A tryptophan sits in a loop of this bacterial cupin domain-containing protein, with a phenylalanine, an aspartate and a proline close by. That loop forms the core of the site facing our 93-residue helical minibinder.

Target: MKISRIWADKAGESHYEDIEVELKPSGPLGRMSEPLAVASMILRENEPGYDFDWHVAPRRQYIAMLAGLVEIQVSDGEIRTFGPGEIILVEDTTGKGHKSRSPDGKARKSIFLPLP

Starting binder: SKELREELIRLLLEAFGDPEAKKEYKELYKKFKESPKTIDNKVAQILFQQVFRKYLKRQGYSEDKINELVMELRKIFEKYTFEEVYLYFDKNN

The two are predicted to dock like this:
């Protein structure tokens, strides 16, 4: 399963990286990863048209999209759009950060999962 | 620089006196006090910066200048909490 990672280099630029999470065959349970550690789970809804200007992640965290779209630009200029079922690992806790918007102007639902 | 820090402080004082930004800062502080597990120090610092960016855009500053000022503000947040910074600027309004 591929997820997008956002990270900051030593110069303070943020970048995307593709991470492959291995899913192992687990018999009747299907295919599963090793357990991924998280500290908590935060359910989040954003109003239609919500945009967020340049900011760093407050902490290392996963974001799992449940509904709507989020467009995220990193400081190197790359832009990706995420929808329901997609997961983002956000690790740019320093530097220029990233900015996000609702490209379709609709509400979003997501799960934030801070790492330990 | 000393000059950038003095400019930042002046502009934050102006932002806390601006009716729209002042309302946004007071709402942020209220939410910070009401929901401290969700809007903690780090989240509140980020939201503080969003209000400031929005204010500076309304004042006509370039994106390069806004980024410069916000990066200086982040240095303040390396030493002081959101609540300390908020209360400092709020008491002058």
């Amino acid at each position: 399963m591929k997820i997008s990672r956002i990270w900051a280099d030593k110069a303070g630029e943020s970048h995307y990286e593709d991470i492959e999470v291995e899913l192992k065959p687990s018999g009747p349970l299907g295919r599963m990863s090793e357990p991924l550690a998280v500290a908590s789970m935060i359910l989040r809804e954003n109003e239609p048209g919500y945009d967020f200007d340049w900011h760093v992640a407050p902490r290392r965290q996963y974001i799992a999209m449940l509904a709507g779209l989020v467009e995220i630009q990193v400081s190197d200029g790359e832009i990706r759009t995420f929808g329901p079922g997609e997961i983002i690992l956000v690790e740019d806790t320093t530097g220029k950060g990233h900015k996000s918007r609702s490209p379709d102007g609709k509400a979003r639902k997501s799960i934030f999962l801070p790492l330990p | 620089s000393k000059e950038l820090r003095e400019e930042l402080i002046r502009l934050l004082l102006e932002a806390f006196g601006d009716p729209e930004a002042k309302k946004e800062y007071k709402e942020l502080y209220k939410k910070f006090k009401e929901s401290p597990k969700t809007i903690d120090n780090k989240v509140a610092q980020i939201l503080f910066q969003q209000v400031f960016r929005k204010y500076l855009k309304r004042q006509g500053y370039s994106e390069d200048k806004i980024n410069e000022l916000v990066m200086e503000l982040r240095k303040i947040f390396e030493k002081y909490t959101f609540e300390e910074v908020y209360l400092y600027f709020d008491k002058n309004n």

All the structures here are computed rather than measured, so read every effect on binding as a prediction. Each round makes one swap in the binder and compares the result with the template, meaning the best design so far.

We begin with Ile46, in the binder's third helix, which rests against the target's Phe52, His55 and Pro58. Would I46W count as an affinity-maturing change?

Prediction: No, it erodes affinity sharply. No reliable bound arrangement emerges, probably because tryptophan is too large for the space isoleucine fills.

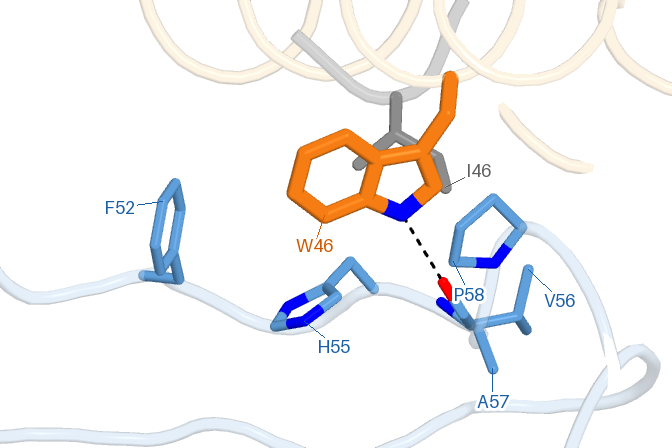
I46W beside target Phe52, His55 and Pro58, with the old side chain gray, the new one orange and target residues blue. Each close-up shows one of several predicted models, with close polar atoms joined by dashes; the text counts only contacts that most of the models share.

On the same helix, binder Arg53 lies against target Asp53 and Trp54 and hydrogen-bonds to the tryptophan's backbone. Does the R53Y variant outperform the template at binding?

Prediction: No, it underperforms. Tyrosine touches both residues but loses the hydrogen bond and the positive charge. A new salt bridge from binder Glu63 to target Lys99 apparently cannot compensate.

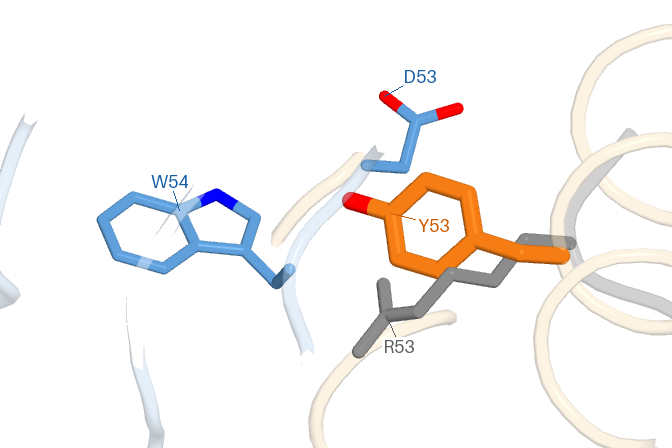
R53Y with target Asp53 and Trp54.

Binder Lys42, also in the third helix, leans on target Pro58. Does K42E make this a weaker binder?

Prediction: No, binding is essentially unchanged. Glutamate keeps the proline contact, suggesting that the side chain's carbon stem matters more here than its charge.

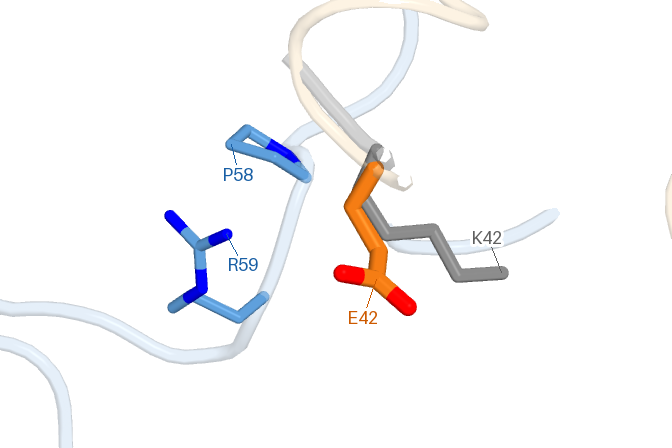
K42E near target Pro58 and Arg59.

Binder Gln50 meets target Phe52 and Asp53 and hydrogen-bonds to the backbone of Asp53 and Trp54. Briefly, what does Q50Y do to binding?

Prediction: It impairs it. The variant cannot be placed on the target with confidence. A rigid ring probably cannot reproduce the hydrogen bonds of glutamine's amide.

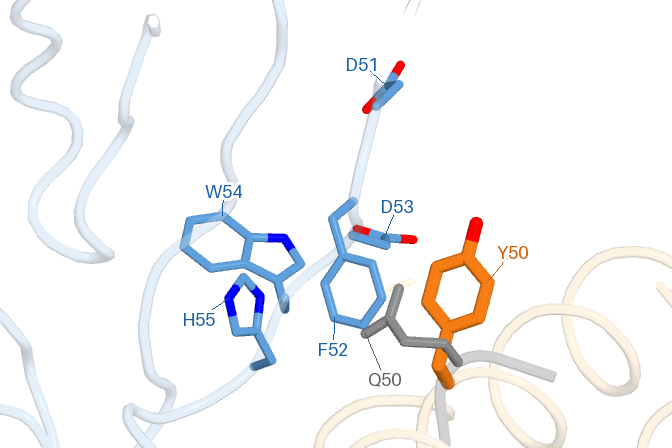
Q50Y alongside target Phe52, Asp53 and Trp54.

In the binder's fourth helix, Arg74 hydrogen-bonds to the backbone of target Gly95. Is the R74L variant the better binder here?

Prediction: No, the two are comparable. Leucine only grazes Gly95 and cannot make the bond, so arginine's link seems to bring little net benefit.

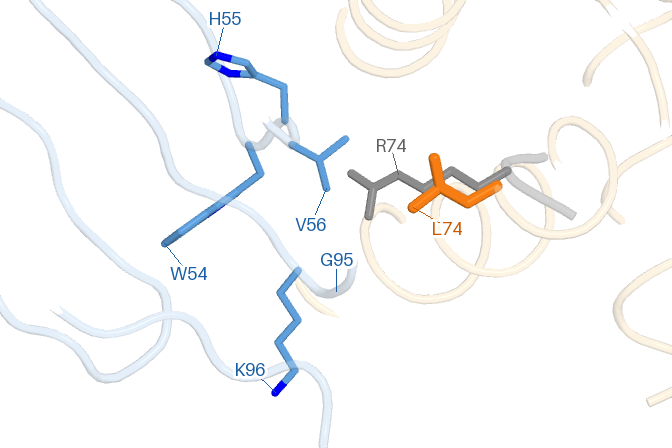
R74L with target Val56, Gly95 and Lys96.

Back in the third helix, binder Arg53 reaches across to target Asp53 and Trp54. Would R53G mature affinity?

Prediction: No, it erodes it badly. The model finds no convincing complex. Glycine removes the whole side chain, and its flexibility may also loosen the helix.

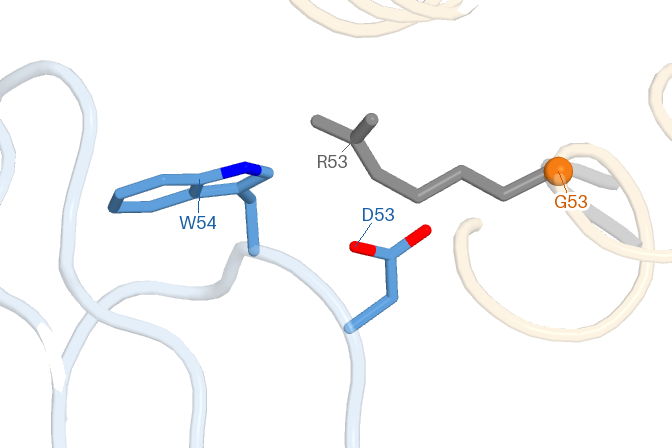
R53G opposite target Asp53 and Trp54.

Binder Ile46 nestles among target Phe52, His55 and Pro58. Does the I46G variant outperform the template?

Prediction: No, it binds less well. Glycine makes no lasting contact with the target, although binder Glu63 gains a salt bridge to target Lys99. The likely cost is a gap where hydrophobic surface was buried.

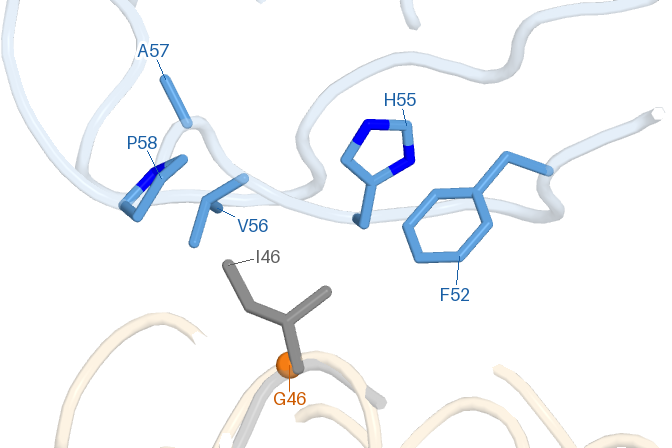
I46G beside target Phe52, His55 and Pro58.

Binder Arg53 contacts target Asp53 and bonds to the Trp54 backbone. Does R53V weaken the binder?

Prediction: Yes, it is much weaker. No dependable binding mode appears. Valine is short, nonpolar and poorly suited to helices, and any of those traits could contribute.

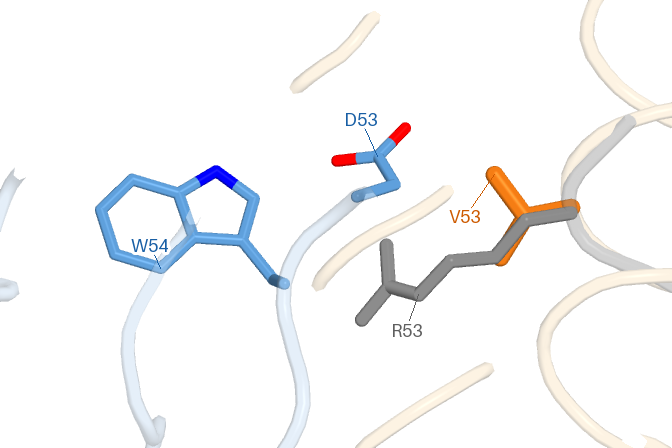
R53V next to target Asp53 and Trp54.

Binder Gln50 sits against target Phe52 while bonding to the loop's backbone. In short, how does Q50W affect binding?

Prediction: It impairs it severely. As with tyrosine, the binder's placement becomes uncertain. Both results suggest that this spot suits a slim polar group better than an aromatic ring.

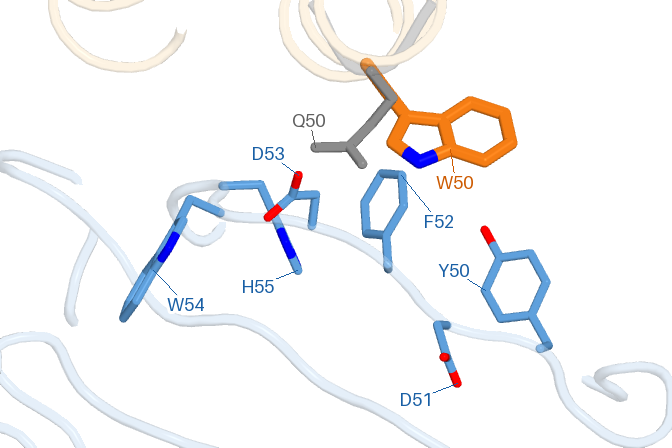
Q50W with the target stretch from Tyr50 to His55.

Binder Arg53 carries a positive charge beside target Asp53 and Trp54. Is R53E the better binder?

Prediction: No, it is far worse. There is no trustworthy complex to inspect, but glutamate would probably repel the target aspartate, and it cannot donate a hydrogen bond as arginine does.

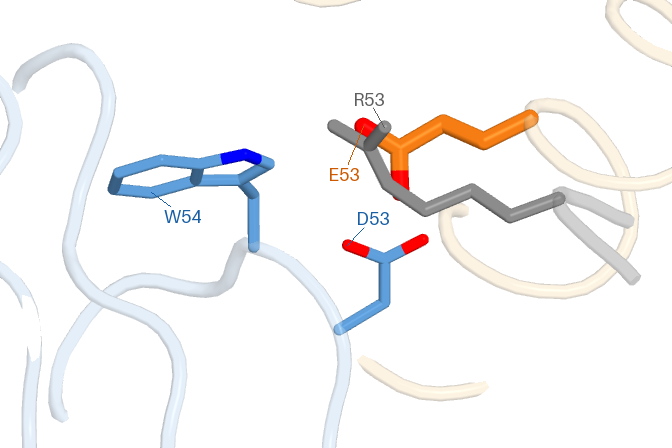
R53E facing target Asp53 and Trp54.

The template still has Arg53 against the target's Asp53 and Trp54. Would R53D be an affinity-maturing swap?

Prediction: No, affinity falls steeply. Again the binder finds no clear seat. Aspartate presumably brings the same charge conflict as glutamate, with even less reach.

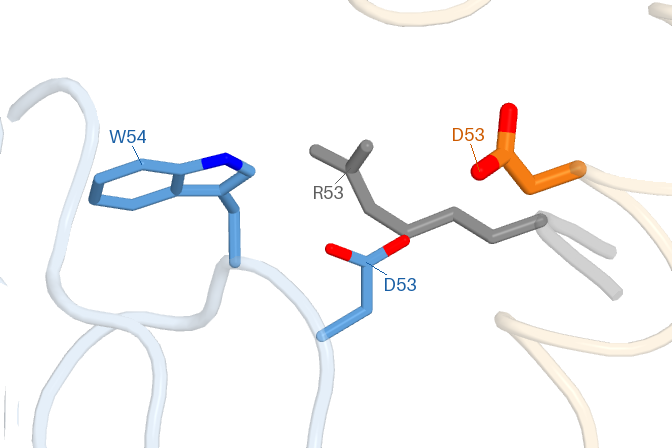
R53D near target Asp53 and Trp54.

Over in the fourth helix, binder Arg74 has its hydrogen bond to the backbone of target Gly95. Does R74Q outperform the template?

Prediction: Yes, it outperforms it, and R74Q joins the template. Glutamine keeps the bond, and binder Asn67 now touches target Lys96. Meanwhile, binder Ile46 loses its packing against target His55, and binder Gln50 and Arg53 lose theirs against target Asp53. Since leucine gave no gain, the benefit may come from keeping the bond with a shorter, uncharged side chain.

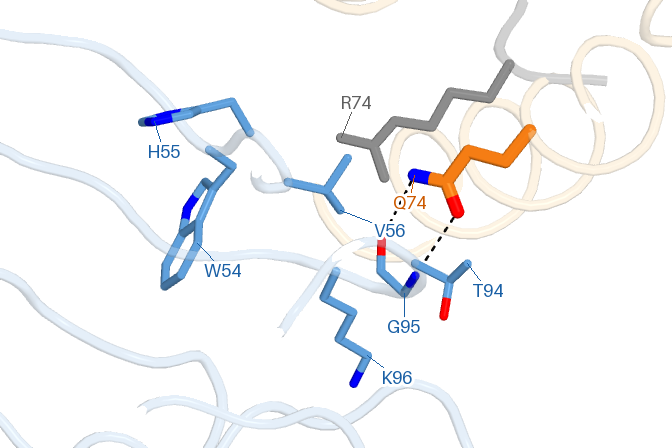
R74Q with target Thr94, Gly95 and Lys96.

Glu6, in the binder's first helix, has no regular contact with the target. Does E6K make the new template a weaker binder?

Prediction: No, binding stays about the same. Lysine does not engage the target either, which probably explains why the charge reversal is tolerated.

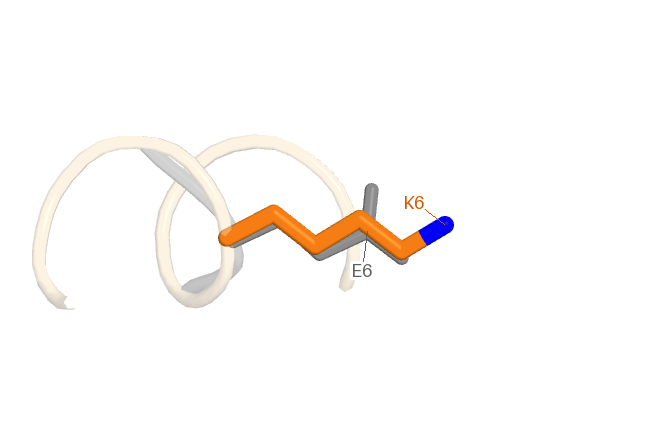
E6K, with no target residue near enough to draw.

Binder Met71, in the fourth helix, rests on target Gly95. Briefly, what does M71L mean for binding?

Prediction: No real effect, so methionine stays. Leucine covers Gly95 too, and seems an adequate hydrophobic substitute. Elsewhere, binder Gln50 regains its packing against target Asp53, binder Glu63 brings a like charge near that aspartate, and binder Asn67 leaves target Lys96.

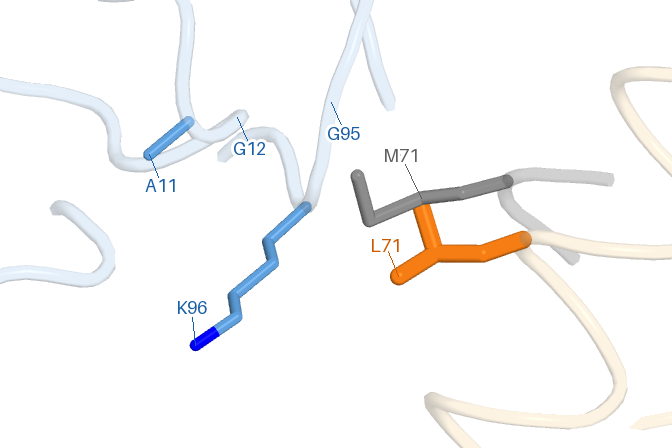
M71L among target Ala11, Gly12, Gly95 and Lys96.

Binder Lys42 still lies along target Pro58. Is the K42V variant the better binder?

Prediction: No, it is worse. Valine touches the proline, but binder Asn67 loses target Lys96 and binder Glu63 nears the similarly charged target Asp53. Those shifts also accompanied M71L without harm, so the contacts do not fully explain the drop.

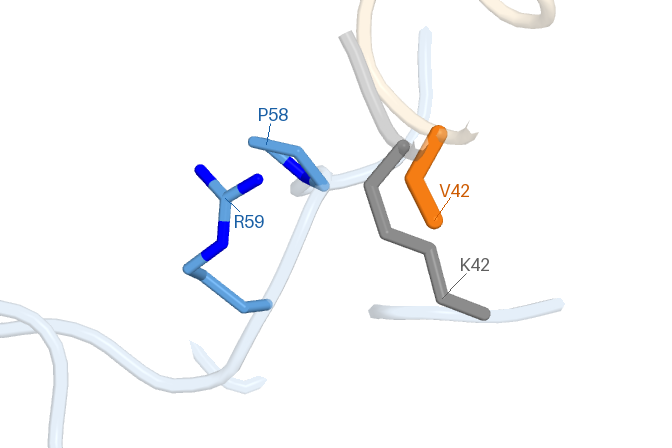
K42V beside target Pro58 and Arg59.

In the current template, Ile46 contacts target Phe52, Val56 and Pro58. Would I46G mature affinity with R74Q in place?

Prediction: No, it erodes affinity heavily. This time no credible complex forms, reinforcing the idea that the interface needs this hydrophobic filling.

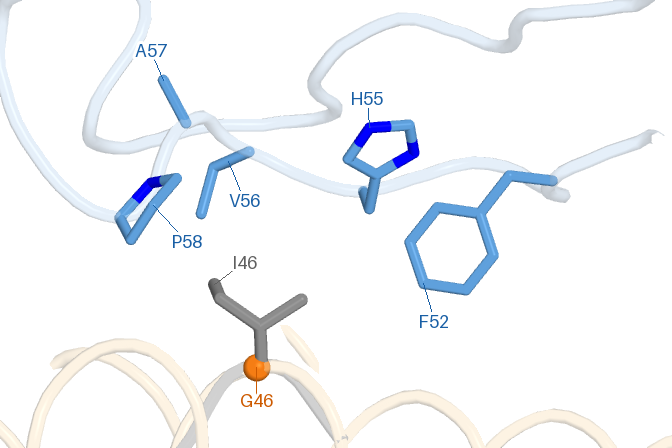
I46G laid onto the template's pose, with target Phe52, Val56 and Pro58.

Binder Arg53 now rests against target Trp54 and still bonds to its backbone. Does R53N outperform the template?

Prediction: No, it falls far short. Asparagine merely brushes target Asp53. It can donate hydrogen bonds, but appears too short to reach arginine's partner.

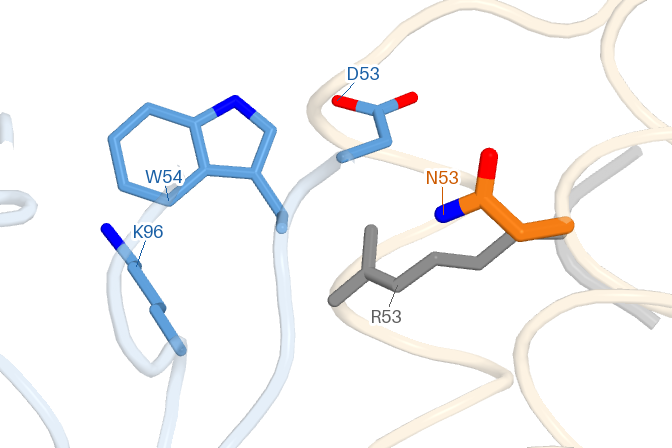
R53N with target Asp53, Trp54 and Lys96.

Binder Lys42 has target Pro58 as its packing partner. Does K42W weaken binding?

Prediction: Yes, greatly. The model cannot settle on a bound structure. Aromatic rings often stack well on proline, but this one may lack room. Taken with glutamate and valine, it points to a preference for a flexible, polar-tipped side chain.

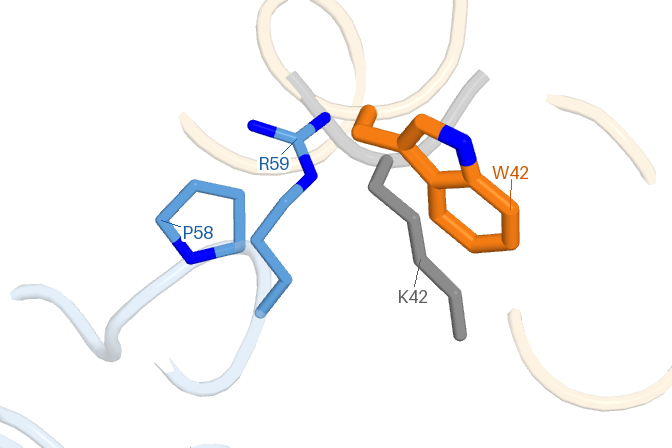
K42W next to target Pro58 and Arg59.

Asn67, in the binder's fourth helix, touches target Lys96. In brief, what does N67F do to binding?

Prediction: It improves it greatly, and N67F joins the template. Phenylalanine contacts both target Trp54 and Lys96, while binder Arg53 gains a salt bridge to target Asp53. The ring probably buries surface against the tryptophan and the lysine's carbon chain, which may also steady the nearby charge pair.

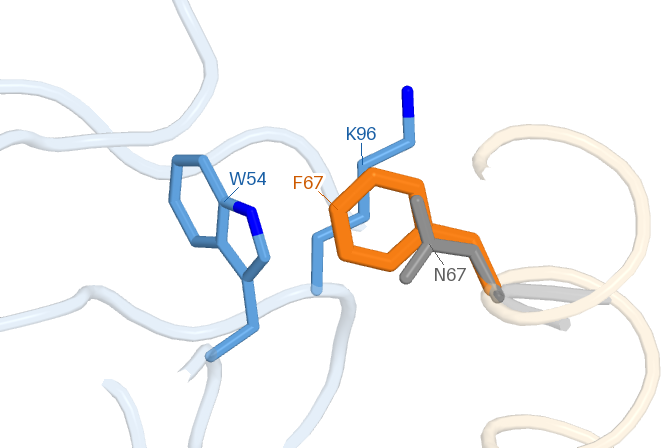
N67F with target Trp54 and Lys96.

The best design overall carries R74Q and N67F. Its interface is modeled with confidence, and it is predicted to bind far better than the starting binder.

Final binder: SKELREELIRLLLEAFGDPEAKKEYKELYKKFKESPKTIDNKVAQILFQQVFRKYLKRQGYSEDKIFELVMELQKIFEKYTFEEVYLYFDKNN

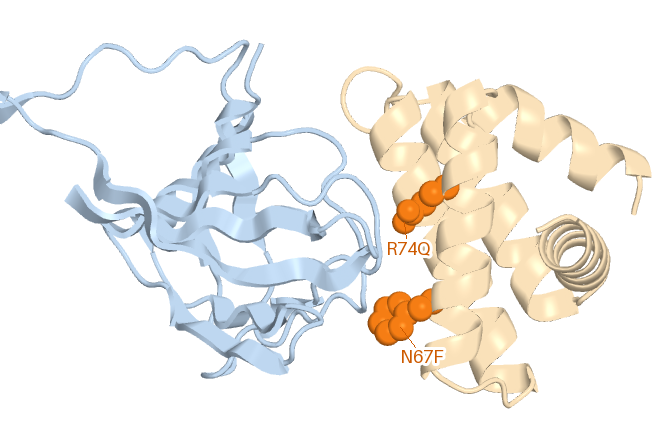
The final complex, with the target pale blue, the binder pale orange and the side chains changed by N67F and R74Q as orange spheres.

So what does this target want? The predictions favor a helix fitted closely to the target loop from Phe52 to Arg59. Three binder positions carry that fit: a medium-sized hydrophobic residue at 46 against target Val56 and Pro58, a glutamine at 50 to bond with the backbone of target Trp54, and a long, positive arginine at 53 for target Asp53 and Trp54. Binder position 42 accepts lysine or glutamate alike. Around them, binder Val43 and Leu47 add packing, while binder Asp40 and Lys57 form salt bridges with target Arg59 and Asp53, though no swap tests these supporting residues.

The predicted gains come from the binder's fourth helix, which does best with an aromatic ring at 67 against target Trp54 and Lys96, a neutral amide at 74 for the backbone of target Gly95, and methionine or leucine at 71 over that glycine. The predictions argue against tryptophan at binder positions 42, 46 and 50, tyrosine at 50, valine at 42, glycine at 46, and every replacement tried for Arg53, especially the small or acidic ones.